User: How can a minibinder cover a site that mixes exposed hydrophobic side chains, charged helix surfaces and a proline-rich loop? The target is a DUF86 domain-containing protein from Cyanophyceae.

Target sequence: MPPNNREAGYLWDMLQAARRLQEFTTGVSYQAYLDSVLLQSAVERQLEILGEAARRMSEAFRQEHPEIPWSSIIGQRNVIAHQYDDIDLEQLWSVVTSSIPKLTAQLEALIPPLPPEIE

Starting binder: MTEEEIVERIIAIYEEGMRESRNYRRRIRRAYGGGDDDEEDEEEEAEEEAEDERFIARLRAFLAQQ

The predicted pose of the binder on its target:
């Protein structure tokens, strides 16, 4: 089933956050990530945006697409949003470098074509 | 990469992403719009943009001090 307009919006938000995460970290060493509070902040914000969109996605859509690790994505957002003192920078780096590329490809396959400028 | 180079790239990505999101949201509203949800969505979008603008301002302040 194609997504409805709200589902498409959440898919777009997830895809954009995932793309930003990859773009922010391309060519960046782990040590450079650890040394930059600003890059850390940018990554954390995008993971929070990604997880919030996943949380708002309809239950029907999530059940239709079990290949996407919805609970892991939402769980990461919950840690960032509610447990600031427990943010594990190494774990976040691993998510971005090891998991986000596959998620991006999965989301690209699900996103409907952008509606035309005219109706 | 130096932190300055990283920060410059983040700004560029944020600015491009904001244009893409505005374009996408405009086109979605034209294709599917109507009802009370559009007004709430526009308020959320404005708040998200304001947060992005504040973060960009923080990044630009960093670059100005280098």
């Amino acid at each position: 089933m194609p997504p409805n307009n709200r589902e498409a919006g959440y898919l777009w938000d997830m895809l954009q956050a995932a793309r930003r995460l990859q773009e922010f970290t391309t060519g960046v060493s782990y040590q450079a990530y650890l040394d930059s509070v600003l890059l850390q902040s940018a990554v954390e914000r995008q993971l929070e945006i990604l997880g919030e969109a996943a949380r708002r996605m309809s239950e029907a859509f999530r059940q239709e697409h079990p290949e996407i690790p919805w609970s892991s994505i939402i769980g990461q957002r919950n840690v960032i949003a509610h447990q600031y003192d427990d943010i594990d920078l190494e774990q976040l780096w691993s998510v971005v470098t090891s998991s986000i590329p596959k998620l991006t490809a999965q989301l690209e396959a699900l996103i409907p074509p952008l509606p035309p400028e005219i109706e | 990469m130096t932190e300055e180079e990283i920060v410059e790239r983040i700004i560029a990505i944020y600015e491009e992403g904001m244009r893409e999101s505005r374009n996408y949201r405009r086109r979605i509203r034209r294709a599917y719009g109507g009802g009370d949800d559009d007004e709430e969505d526009e308020e959320e979008e404005a708040e998200e943009e304001a947060e992005d603008e504040r973060f960009i301002a923080r990044l630009r302040a960093f670059l100005a001090q280098q």

Expert: It has to bury nonpolar surface while giving partners to the polar groups it shields from water. All structures and binding changes here are computed predictions, not observations.

User: Do R9I and S21Q, in the binder's first helix, improve binding?

Expert: R9 hydrogen-bonds to the backbone of target E23, F24 and T26, and S21 grazes target W12. No, predicted binding is far worse. Q21 bonds to target D13, but I9 finds no stable partner, plausibly because its side chain cannot donate hydrogen bonds.

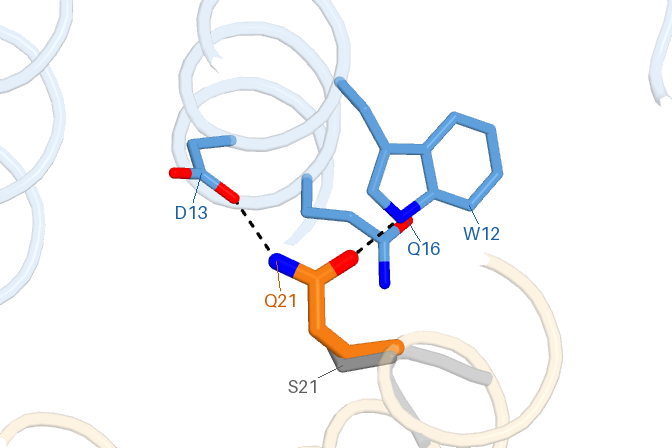
S21Q beside target W12, D13 and Q16, with the old side chain gray, the new one orange and target residues blue. These views use one predicted model apiece and draw its polar contacts as dashes; the text goes by what most predictions agree on, which may be fewer bonds.

User: Are R9H and E51Q tolerated?

Expert: R9 holds that backbone, while E51, in the second helix, forms a salt bridge with target R45. No, predicted affinity falls sharply. H9 bonds only to target E23, and Q51 hydrogen-bonds to target R45. Histidine may be too short to span the backbone site.

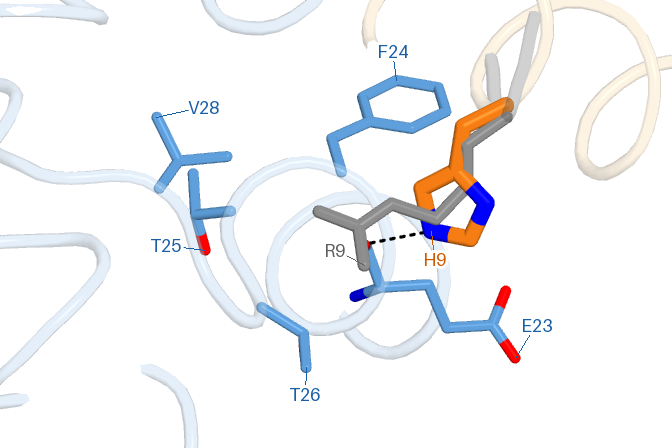
R9H beside target E23, F24 and T26.

User: What do R9Q and D41T do to affinity?

Expert: They replace the same arginine and an aspartate paired with target R6. Predicted affinity drops. Q9 keeps the backbone bonds and T41 hydrogen-bonds to target R6, so the loss of charge at either position may be responsible.

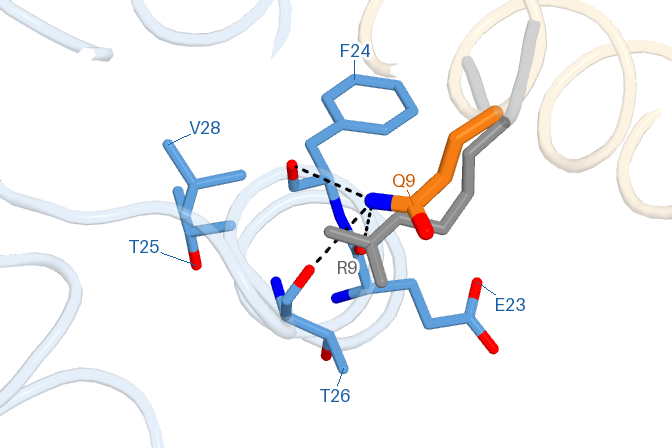
R9Q beside target E23, F24 and T26.

User: Does the mutant with R27H and E51Q gain or lose affinity?

Expert: R27 lies along target L114, P115 and E117, pairing with the last, and E51 pairs with target R45. Neither: predicted affinity is about the same. H27 touches only target P115, and Q51 hydrogen-bonds to target R45. Both salt bridges seem dispensable, which implicates R9H in the earlier loss.

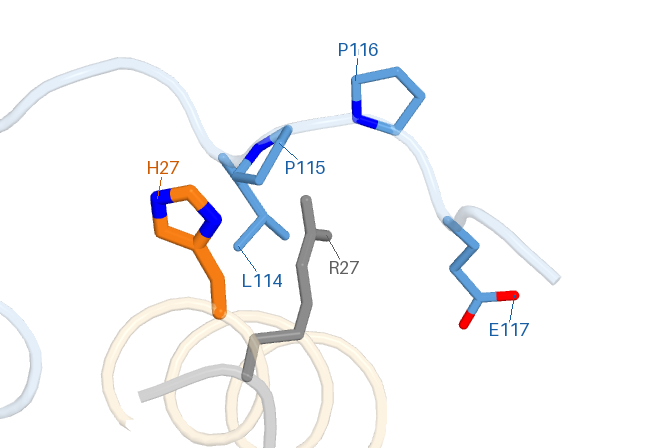
R27H beside target L114, P115 and E117.

User: Would M18H and F62I tighten or loosen the grip?

Expert: M18 brushes target R20, and F62 rests on target L38. They are predicted to loosen it greatly. The mutant cannot be placed reliably on the target, so contacts offer no explanation.

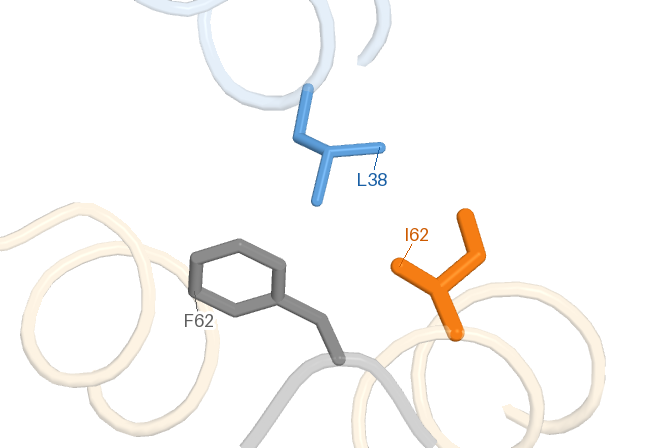
F62I with target L38.

User: After E3L and F62M, how well does it bind?

Expert: E3 hydrogen-bonds to target S36, and F62 covers target L38. Expected binding is far weaker. L3 only skims that leucine, which M62 still touches but binder R58 leaves. Losing the serine bond may contribute, though neither mutation is isolated.

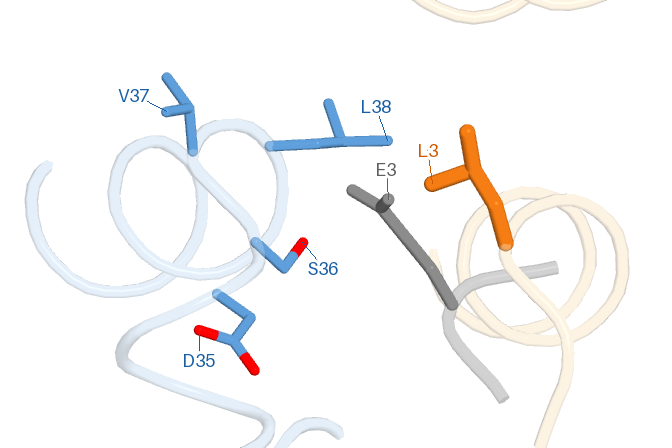
E3L beside target S36 and L38.

User: Do E3K and V7I make it bind better?

Expert: E3 engages target S36, and V7 sits against target L38. No, modelled binding falls steeply. K3 bonds to the backbone of target D35 instead, and I7 stays on target L38 while binder R58 loses it. The new bond may be a poor substitute, or isoleucine may crowd the patch.

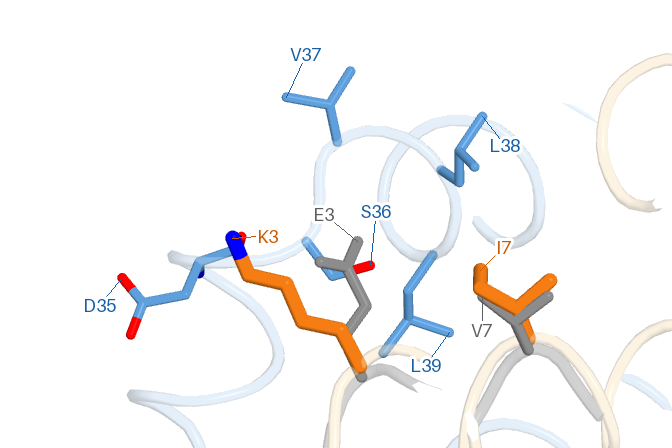
E3K and V7I beside target D35, S36 and L38.

User: Can the binder take Y24E and R30W without losing affinity?

Expert: Y24 lies against target W12 and L114 and bonds to the backbone of target A8, while R30 has no lasting contact. No, predicted affinity declines. E24 still touches W12 and L114 but lacks the bond, and W30 gains no partner. A carboxylate probably suits that nonpolar surface less than a ring does.

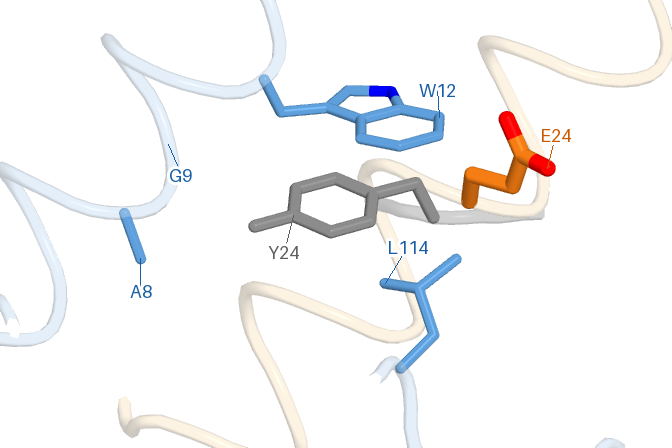
Y24E beside target A8, W12 and L114.

User: What is the effect of I13V and E16R?

Expert: I13 nestles against target R20, E23 and F24, while E16, a turn along, has no stable partner. Predicted affinity rises, and this mutant becomes the baseline. V13 keeps those contacts and R16 forms a salt bridge with target E23, although binder R9 loses its bond to target F24. Swapping a negative charge for a positive one near E23 plausibly helps, but valine may contribute too.

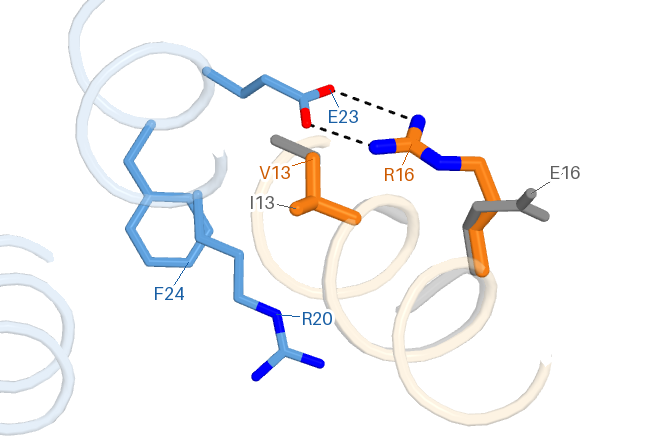
I13V and E16R beside target R20, E23 and F24.

User: Against that baseline, do E3D and V13P gain or lose affinity?

Expert: E3 bonds to target S36, and V13 meets target R20, E23 and F24. The predicted loss is large. D3 shifts to target L38, P13 leaves target R20, and binder I6, V7 and I10 each lose hydrophobic contact. Proline lacks a backbone amide hydrogen and may distort the helix, while aspartate may fall short of the serine.

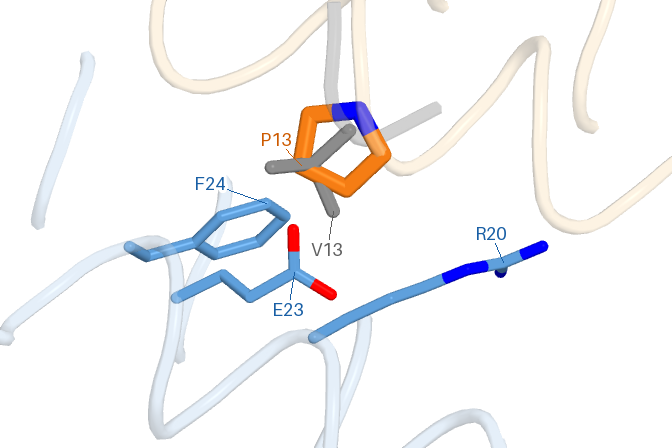
V13P beside target R20, E23 and F24.

User: Would V13I and F62K strengthen or weaken the hold?

Expert: V13 occupies that same patch, and F62 lies on target L38. The modelled hold weakens. Both replacements keep those partners, but binder I6 leaves target V28. Lysine is probably a poorer cover for leucine, though restoring isoleucine may also cost something.

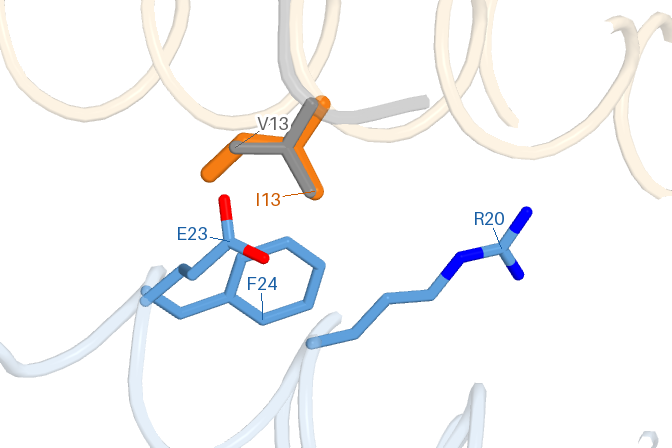
V13I beside target R20, E23 and F24.

User: How does it bind with S21L and R27W?

Expert: In this baseline, S21 hydrogen-bonds to target W12, and R27 touches target L114. It is expected to bind less well. L21 meets target Q16, W27 lies on target P112 and P115, and binder A31 loses P115. The new packing may not repay the lost hydrogen bond.

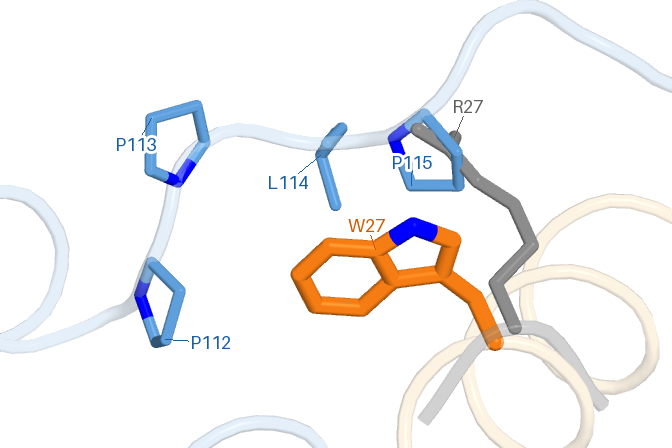
R27W beside target P112, L114 and P115.

User: Do I6M and Y24K help?

Expert: I6 contacts target V28 and L39, and Y24 covers target W12 and L114. No, predicted binding is worse. Both keep their partners and M6 adds target A32, but binder S21 loses its bond to W12. Flexible chains may fit these surfaces less snugly.

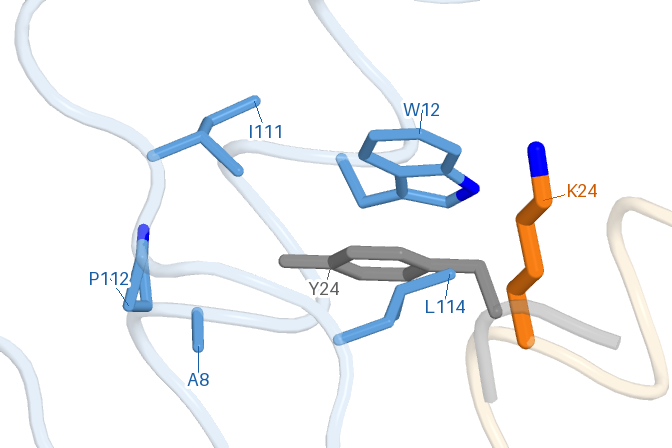
Y24K beside target W12 and L114.

User: Are R29Q and Y32F tolerated?

Expert: R29 makes no consistent contact, and Y32 leans on target N5. Yes, computed affinity is essentially unchanged, and the baseline stays. Q29 remains free, while F32 touches target N4 and N5, suggesting that the hydroxyl is unnecessary.

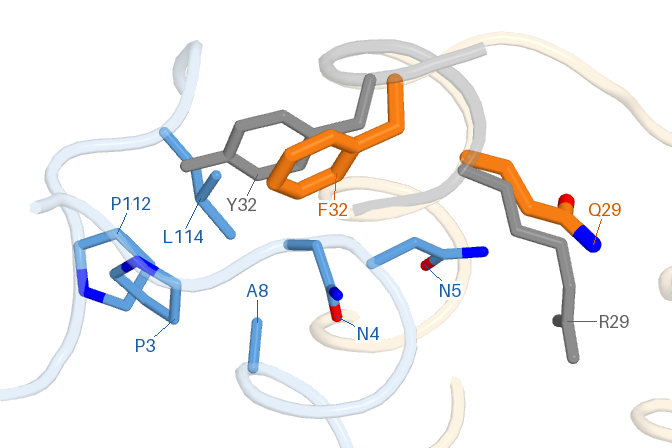
Y32F and R29Q with target N4 and N5.

User: What happens to affinity with Y24K and F62W?

Expert: Y24 rests on target W12 and L114, and F62 on target L38. Predicted affinity goes down. K24 keeps W12 and pairs with target D13 but leaves L114, while W62 stays on L38. A salt bridge may not replace the tyrosine ring, although tryptophan's bulk could also matter.

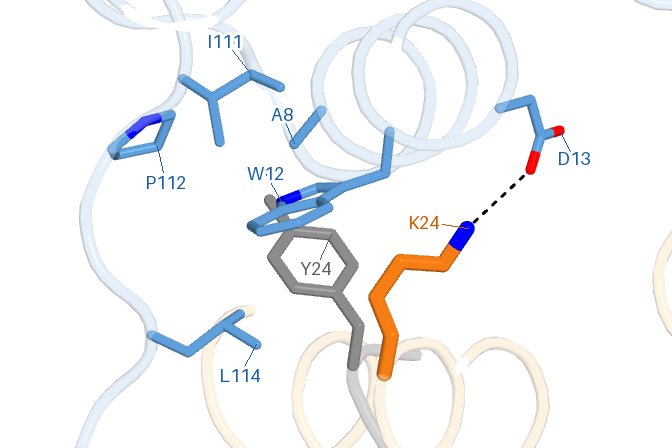
Y24K beside target W12, D13 and L114.

User: Is affinity gained or lost with E3D and M18I?

Expert: E3 bonds to target S36, and M18 just reaches target R20. It is predicted to be lost. D3 merely grazes target D35 and S36, I18 remains marginal, and binder I6 and F55 lose some packing. Aspartate keeps the charge but seems too short for the bond.

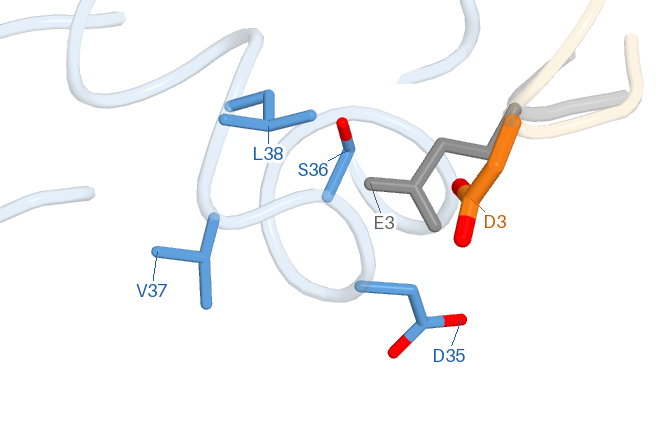
E3D beside target D35 and S36.

User: Would S21D and Y32F tighten or loosen the grip?

Expert: S21 bonds to target W12, and Y32 touches target N5. The predicted grip tightens, and both mutations are kept. D21 hydrogen-bonds to target W12 and Q16 and forms a salt bridge with target R20, while F32 meets target N4 and N5. Since Y32F makes little difference alongside R29Q, the likelier cause is D21, a carboxylate among hydrogen-bond donors.

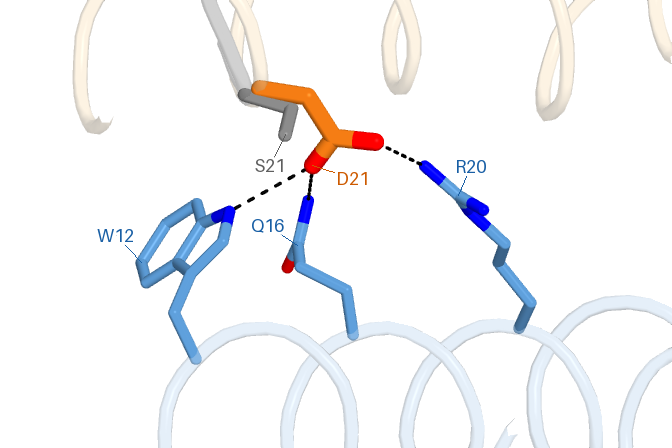
S21D beside target W12, Q16 and R20.

User: Which design is best overall?

Expert: The one carrying I13V, E16R, S21D and Y32F. It is predicted to bind far better than the starting design, with a confidently modelled interface.

Final sequence: MTEEEIVERIIAVYERGMREDRNYRRRIRRAFGGGDDDEEDEEEEAEEEAEDERFIARLRAFLAQQ

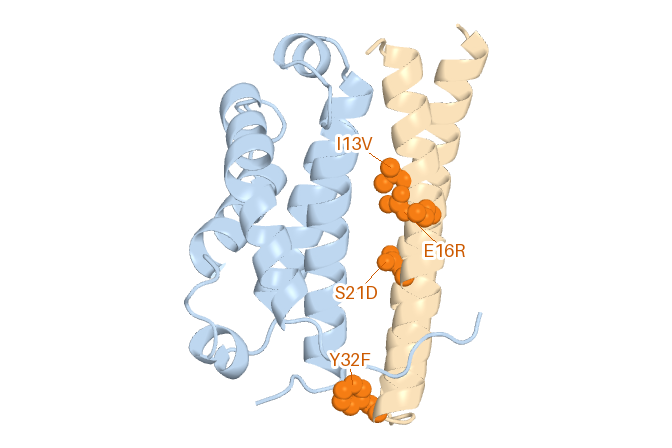
The final complex, with the target pale blue, the binder pale orange and side chains that differ from the start as orange spheres.

User: What does this target want from a binder?

Expert: The predictions favor a hydrophobic face with polar partners around it, though paired mutations leave individual roles inferred. Binder I6, V7, I10, V13, Y14, F55, L59 and F62 cover the patch around target F24, L38, L39 and A42, and aromatic Y24 covers target W12 and L114.

Among polar residues, they favor glutamate at binder position 3 for target S36, arginine at 9 for the backbone around target E23, arginine at 16 for that glutamate's side chain, and aspartate at 21 for target W12, Q16 and R20. They argue against proline within the first helix, shorter side chains at 3 and 9, charge at 24, and replacing F62.